Designing an antibody Fv against a DUF2384 protein

The target is a DUF2384 domain-containing protein from Nocardioidaceae: MPVNELAELLRPFWSEEKVCRELALAEHELRDLEAHDDILALPTSDPTPVNIYPVEQFERADGRVRVRPALQAVFRELRATDRWTVAIAALRTAAPELDDRTPLDAARDGVAPERLAAYARRLAAEWR

The starting Fv, numbered sequentially along each chain: VH: QVQLVQSGAEVKKPGASVKLSCKASGYNFTNYHMHWVRQAPGQSLEWLGWIYPKDGNTQYSQKFQDRVTITRDTSARTSYMELSSLRSGDTAVYFCARSLSFFTPGVFEYWGKGTLVTVSS VL: DIQMTQSPDSLAVSLGERATINCKSSQSLLSSLFKRNSLAWYQQKPGQPPKVLIYWASKRHSGVPDRFSASGSGTDFTLTISSLQAADVAVYYCHQGSFSSATFGQGTKVEIK

Backbone model:
């Protein structure tokens, strides 16, 4: 599936600059989050790819913006999986195992990160 | 249990339009693509398009894009398909079908029983 | 536009024997994103909607008996019924599907010899 069609399914996005401003991060701190799979970054299809960031992964808590902890559990378990595939899995793919919710919906409902991690491990195993 | 209940049979004249409904129950209506597929007597299946009820986005078959409109009413958990400028070749059973998952856009796990549309003068 | 061609158009097989249906696409169905072939197999009996048997070219849907199996990749795909039963008399369709298009094969009618 072309990246442009996936982007339409996953809007809205923030740029790296917007992420750094909203999360109060230096550039190297954003790189650290990416290296530990604590944030979902999607490379564009441009000849020189840049990262865009699905906005739905973020939540506002106590006047601060952060990555949803329950989704971080999913991102880490799927670290070997293409980042666009992880985005579709976490943000758009409902499953009976999650009571017909997406991982995002489940995270919003307060489902424990470990339950989402277990679900993500099953997906990773199925995809191998 | 997942159920897709379709509206009743229709008889139409050439040049008219038809609007069919598909009421869903037993699952979260907004989280799965709803597809419309038809089958003329003795023929194979033809895909018409899909709607993603959460945002209302649609995709239509290139063959039908000028004549088909798919909509939904999330509060009624119902999808609608309207086909305009009917001709005799549009006589078919029209199915709604729910996708298996977002990762499997062409995998239709649950189907309605179909609605016969007959186009004759 | 992707063309889907099945062979044979009809097939008569004795009870308990193997039935094999082939499907060929005009383009590769391998998704680079999912590392899977976007091909499904459906069974349809008269007066009923189709029922999905196999998706991702080889994965059996829940509740489908294990006498149904499928294989293939790229452009060439096969559905096999290892030991045909009376309940397996139906028309079988292969199908490619993406977010932008979906195409069914012309169907293969399977009967008891």
């Amino acid at each position: 599936m072309p990246v442009n069609e996936l982007a339409e399914l996953l809007r809205p996005f923030w740029s790296e600059e917007k992420v750094c401003r909203e999360l109060a991060l230096a550039e190297h701190e954003l790189r650290d989050l990416e290296a530990h799979d604590d944030i979902l970054a999607l490379p564009t299809s441009d000849p020189t790819p840049v990262n865009i960031y699905p906005v739905e992964q973020f939540e506002r808590a106590d006047g601060r913006v952060r990555v949803r902890p329950a989704l971080q559990a999913v991102f880490r378990e799927l670290r070997a999986t293409d980042r666009w595939t992880v985005a579709i899995a976490a943000l758009r793919t409902a499953a009976p195992e999650l009571d017909d919710r997406t991982p995002l919906d489940a995270a919003r409902d307060g489902v424990a990160p470990e339950r989402l991690a277990a679900y993500a491990r099953r997906l990773a195993a199925e995809w191998r | 249990q997942v159920q897709l209940v379709q509206s009743g049979a229709e008889v139409k004249k050439p040049g008219a339009s038809v609007k069919l409904s598909c009421k869903a129950s037993g699952y979260n209506f907004t989280n799965y693509h709803m597809h419309w597929v038809r089958q003329a007597p003795g023929q194979s299946l033809e895909w018409l398009g899909w709607i993603y009820p959460k945002d209302g986005n649609t995709q239509y078959s290139q063959k039908f894009q000028d004549r088909v409109t798919i909509t939904r009413d999330t509060s009624a958990r119902t999808s609608y398909m309207e086909l305009s400028s009917l001709r005799s070749g549009d006589t078919a059973v029209y199915f709604c079908a729910r996708s298996l998952s977002f990762f499997t856009p062409g995998v239709f796990e649950y189907w309605g029983k179909g609605t016969l549309v007959t186009v004759s003068s | 536009d992707i063309q889907m061609t099945q062979s044979p158009d009809s097939l008569a097989v004795s009870l308990g024997e193997r039935a094999t249906i082939n499907c060929k696409s005009s383009q590769s169905l391998l998704s680079s994103l999912f590392k899977r072939n976007s091909l499904a197999w459906y069974q349809q009996k008269p007066g009923q909607p189709p029922k999905v048997l196999i998706y991702w070219a080889s994965k059996r849907h829940s509740g489908v008996p294990d006498r149904f199996s499928a294989s293939g990749s790229g452009t060439d795909f096969t559905l096999t019924i290892s030991s045909l039963q009376a309940a397996d008399v139906a028309v079988y369709y292969c199908h490619q599907g993406s977010f932008s298009s979906a195409t069914f094969g012309q169907g293969t009618k399977v009967e008891i010899k």

All structures and outcomes here are predictions from a structural model, unverified by measurement.

Trial 1. Do heavy-chain N to M at position 31 and light-chain K to R at position 59 give firmer predicted binding than the starting template?

Result: No, predicted binding is less firm, and no reliable pose emerges. Heavy-chain N31 hydrogen-bonds to target D105 and the D100 backbone, while light-chain K59 pairs with target E126. Methionine's lack of a polar tip may matter, but neither mutation is isolated.

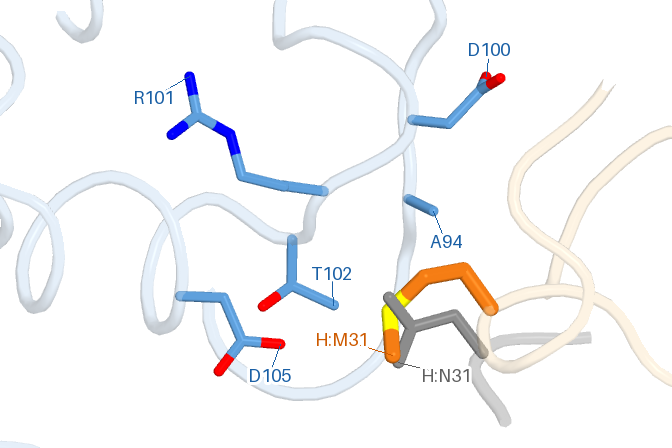
Heavy-chain N to M at position 31, with the old side chain gray, the new one orange, and target residues including A94, D100 and D105 blue. Dashes in these pictures mark polar contacts in a single prediction; the text counts only contacts that most of the models share.

Trial 2. What's the verdict on heavy-chain Y to V at position 32 with light-chain R to Y at position 36?

Result: Unfavourable, with weaker predicted binding. In the template, heavy-chain Y32 rests against target A94 and hydrogen-bonds to D100, and light-chain R36 bonds to the target's W127 backbone. The variant cannot be placed with confidence, perhaps because valine lacks tyrosine's reach and hydroxyl.

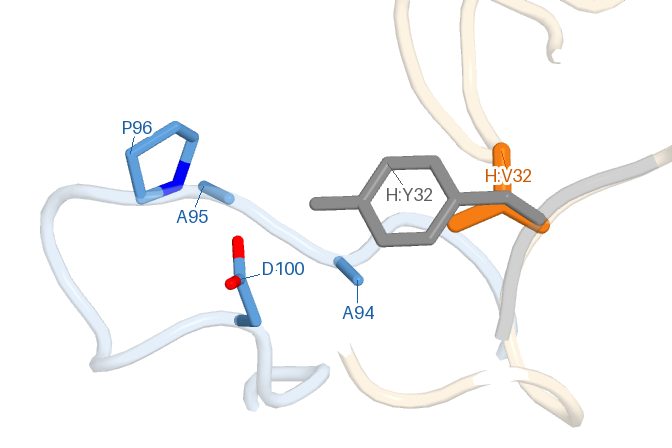
Heavy-chain Y to V at position 32, overlaid on the template's pose near target A94 and D100.

Trial 3. How would predicted binding shift with heavy-chain L to R at position 100 and light-chain F to I at position 34?

Result: It would probably strengthen, and both mutations enter the template. Heavy-chain L100 has no lasting contact, whereas R100 forms a salt bridge with target E126, which light-chain Y55 and W56 now also engage. Light-chain F34 only grazes target I88, and I34 has no steady partner. The gains around E126 plausibly outweigh losses elsewhere, including heavy-chain N31's bond to target D105.

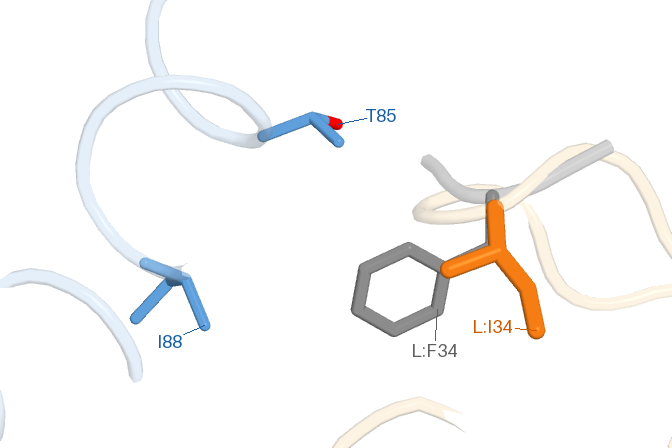
Light-chain F to I at position 34, beside target T85 and I88.

Trial 4. What do heavy-chain F to K at position 102 and light-chain Y to I at position 55 do to predicted affinity?

Result: They reduce predicted affinity sharply, leaving no dependable pose. Heavy-chain F102 nestles against target L9, I88 and T93, a largely nonpolar patch that probably suits a charged lysine poorly. Isoleucine also cannot make the hydrogen bond from light-chain Y55, a framework residue, to target E126.

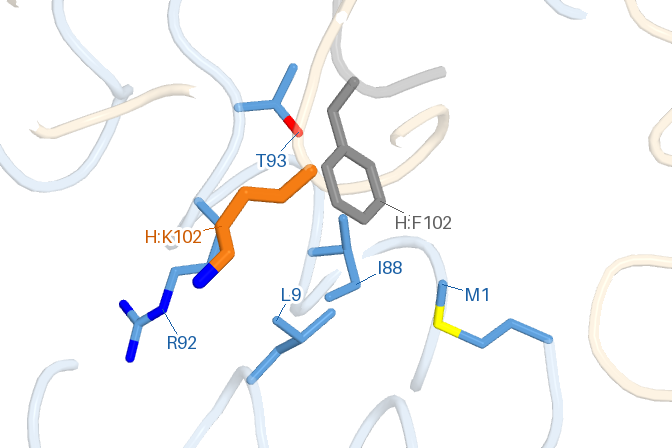
Heavy-chain F to K at position 102, among target L9, I88, R92 and T93.

Trial 5. Is the target expected to be held more firmly with heavy-chain N to R at position 28 and Y to D at position 32?

Result: No, a looser hold is expected. Heavy-chain N28 lies against target D100, while R28 forms salt bridges with target D105 and D109. Heavy-chain D32 gives up tyrosine's bond to target D100 and merely brushes A94. The pose shifts, and heavy-chain R100 loses target E126, so the new charge pairs apparently fail to repay what is lost.

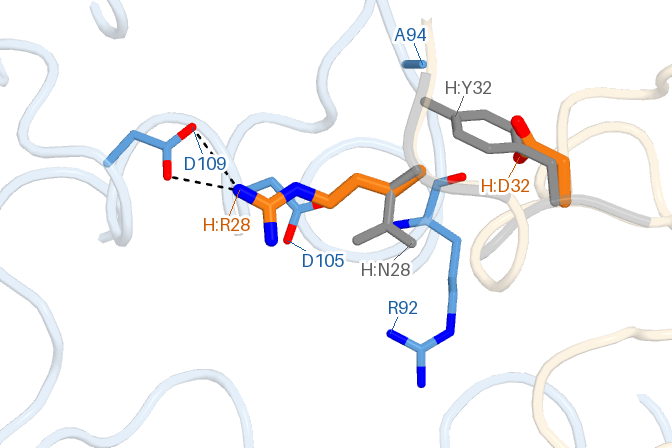
Heavy-chain N to R at position 28 and Y to D at position 32, near target A94, D105 and D109, with the old binder overlaid on the new pose.

Trial 6. What's the verdict on heavy-chain Y to K at position 52?

Result: Very unfavourable, with much weaker computed binding and no trustworthy pose. Heavy-chain Y52 only skims target R92, so its contacts alone do not explain the drop. Lysine may be repelled by that arginine, or the ring may support the binder's own loops.

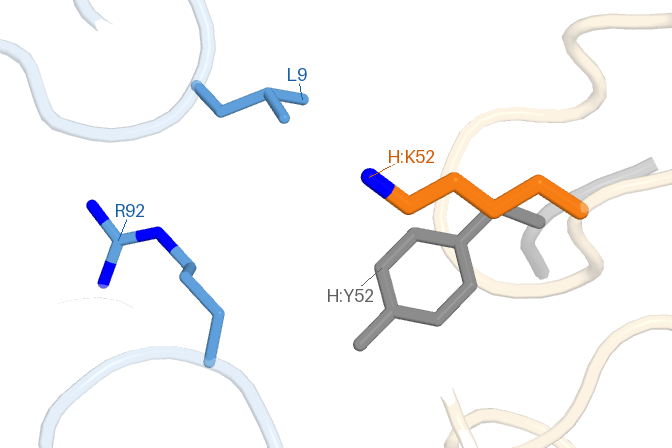
Heavy-chain Y to K at position 52, near target L9 and R92.

Trial 7. How would modelled binding shift with heavy-chain Y to P at position 32 and Y to N at position 52?

Result: It would likely weaken greatly, and the model finds no convincing pose. Proline cannot reproduce heavy-chain Y32's hydrogen bond to target D100 and may distort the loop. Asparagine removes the ring beside target R92. Either mutation could be responsible.

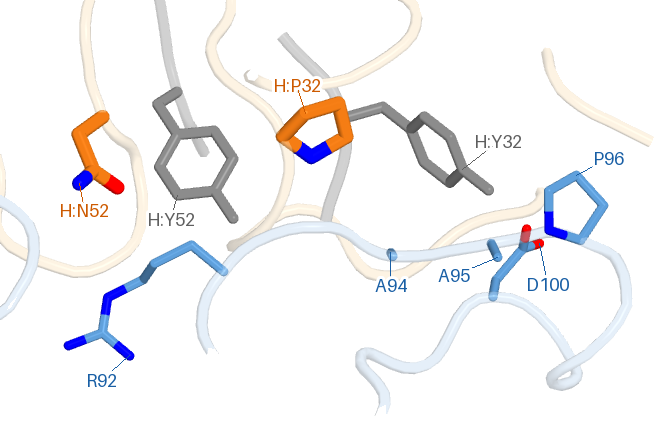
Heavy-chain Y to P at position 32 and Y to N at position 52, near target R92, A94 and D100.

Trial 8. What do heavy-chain Y to L at position 32 and F to W at position 102 do to computed affinity?

Result: Computed affinity falls steeply, and the pose becomes uncertain. Leucine lacks the hydroxyl that heavy-chain Y32 can offer target D100, and tryptophan may be too bulky where heavy-chain F102 meets target L9, I88 and T93. Hydrophobic character at both positions seems insufficient.

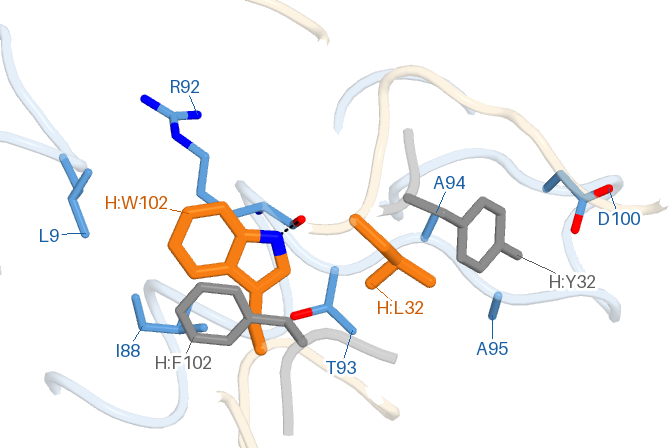
Heavy-chain Y to L at position 32 and F to W at position 102, near target L9, I88, T93 and D100.

Trial 9. Do heavy-chain G to A at position 26 and N to K at position 31 tighten predicted binding?

Result: Yes, predicted binding is firmer, and both mutations join the template. Heavy-chain K31 still leans on target A94 but trades a hydrogen bond to the D100 backbone for a salt bridge with D105. Heavy-chain F102 also regains contact with target R92. Position 26 has no steady contact before or after, so lysine is the likelier contributor, though it is not tested alone.

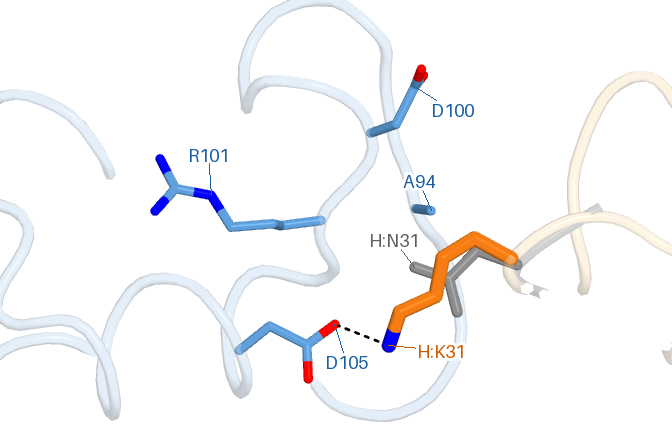
Heavy-chain N to K at position 31, beside target A94, D100 and D105.

Trial 10. What's the verdict on light-chain L to T at position 33?

Result: Neutral. Predicted binding is about the same, and the template keeps leucine. Light-chain L33 touches target L6, whereas T33 hydrogen-bonds to the target's M1 backbone, apparently an even exchange.

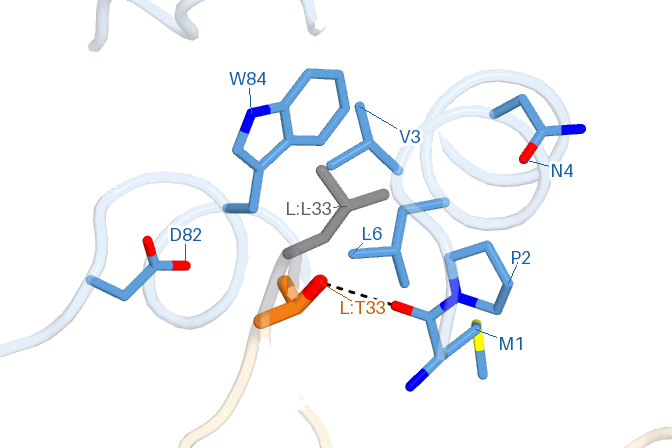
Light-chain L to T at position 33, near target M1, L6 and W84.

Trial 11. How would predicted binding shift if the binder took on light-chain W to I at position 56?

Result: It would likely weaken. Light-chain W56 lies against target W127, and the smaller isoleucine makes no lasting contact. Light-chain K59 also loses its bond to the target's R128 backbone, suggesting that the broad ring helps position the target's tail.

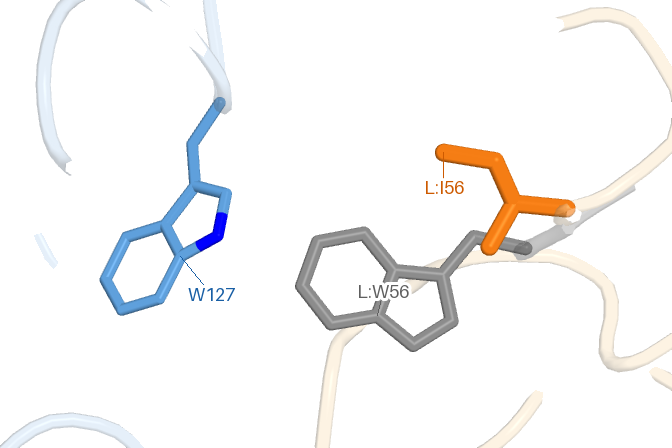
Light-chain W to I at position 56, beside target W127.

Trial 12. What does heavy-chain F to L at position 103 do to modelled affinity?

Result: It raises modelled affinity greatly, and the template takes it on. Heavy-chain L103 keeps phenylalanine's contacts with target I88, A89, T93 and W127 and adds T85. Light-chain L33 now reaches target W84, and light-chain F99 reaches target L6. The smaller, branched side chain probably fits this nonpolar site better, letting its neighbours settle closer.

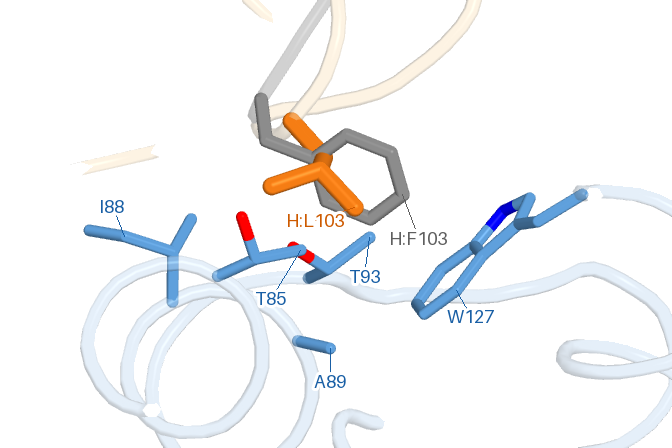
Heavy-chain F to L at position 103, among target T85, I88, A89, T93 and W127.

Trial 13. Is a firmer hold predicted for heavy-chain F to S at position 102 with L to R at position 103?

Result: No, a far weaker one is predicted, with no reliable pose. Together, heavy-chain F102 and L103 cover the target's surface around L9, I88 and W127. Serine probably leaves a gap there, while arginine would push a charge into nonpolar surroundings.

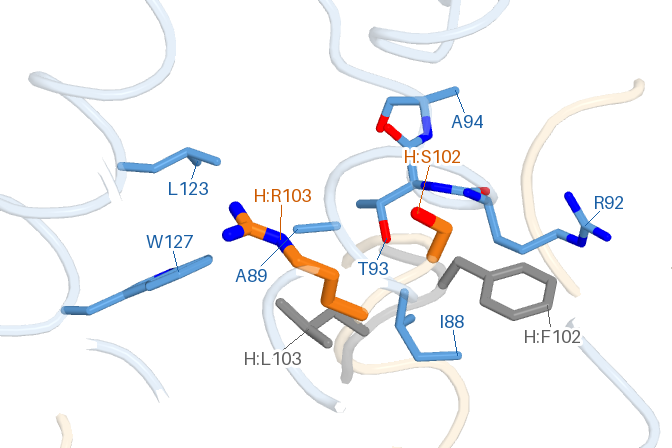
Heavy-chain F to S at position 102 and L to R at position 103, overlaid on the template's pose near target I88, T93 and W127.

Trial 14. What's the verdict on light-chain K to R at position 59 with F to M at position 99?

Result: Unfavourable, with weaker expected binding. Light-chain R59 keeps lysine's bonds to the backbone of target E126 and R128. Light-chain M99 touches target M1, giving up phenylalanine's contacts with L6 and L9. That lost packing is the likelier cause, although arginine cannot be ruled out.

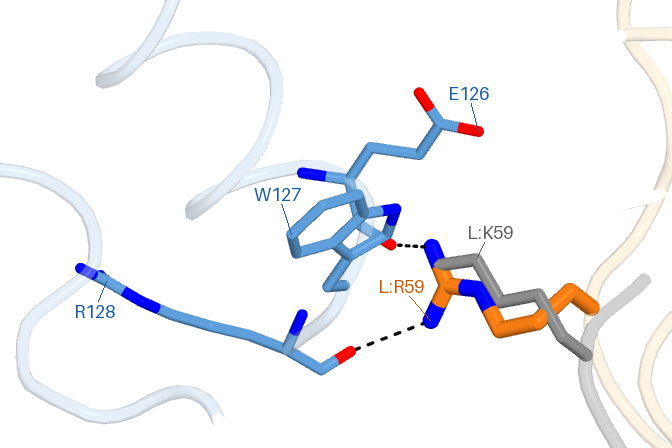
Light-chain K to R at position 59, beside target E126, W127 and R128.

The best design comes from trial 12 and is predicted to bind far better than the start, with a confidently modelled interface. It carries heavy-chain A26, K31, R100 and L103, and light-chain I34: VH: QVQLVQSGAEVKKPGASVKLSCKASAYNFTKYHMHWVRQAPGQSLEWLGWIYPKDGNTQYSQKFQDRVTITRDTSARTSYMELSSLRSGDTAVYFCARSRSFLTPGVFEYWGKGTLVTVSS VL: DIQMTQSPDSLAVSLGERATINCKSSQSLLSSLIKRNSLAWYQQKPGQPPKVLIYWASKRHSGVPDRFSASGSGTDFTLTISSLQAADVAVYYCHQGSFSSATFGQGTKVEIK

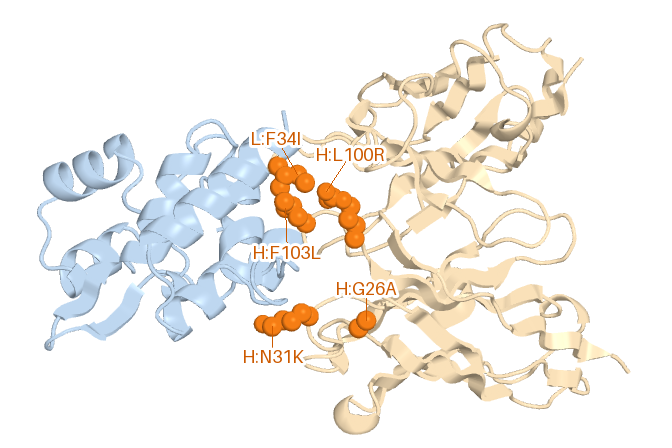
The final complex, with the target pale blue, the binder pale orange, and side chains that differ from the start as orange spheres.

The predictions favour a hydrophobic centre, with heavy-chain F102 and L103 covering target L9, I88, A89, T93 and W127. Leucine over phenylalanine at 103 is the only gain traced to a single mutation. Aromatic rings appear to suit the flanks, with light-chain W56 against target W127 and, less certainly, light-chain F99 against target L6 and L9.

Around this centre, they favour positive side chains facing the target's acids, heavy-chain K31 for D105 and R100 for E126, along with heavy-chain Y32 bonding to target D100. Light-chain position 33 accepts leucine or threonine.

They disfavour lysine at heavy-chain 52 and isoleucine at light-chain 56. On the weaker evidence of paired mutations, they also disfavour polar or charged residues at heavy-chain 102 and 103, tryptophan at 102, and replacing heavy-chain Y32, even when new salt bridges form nearby.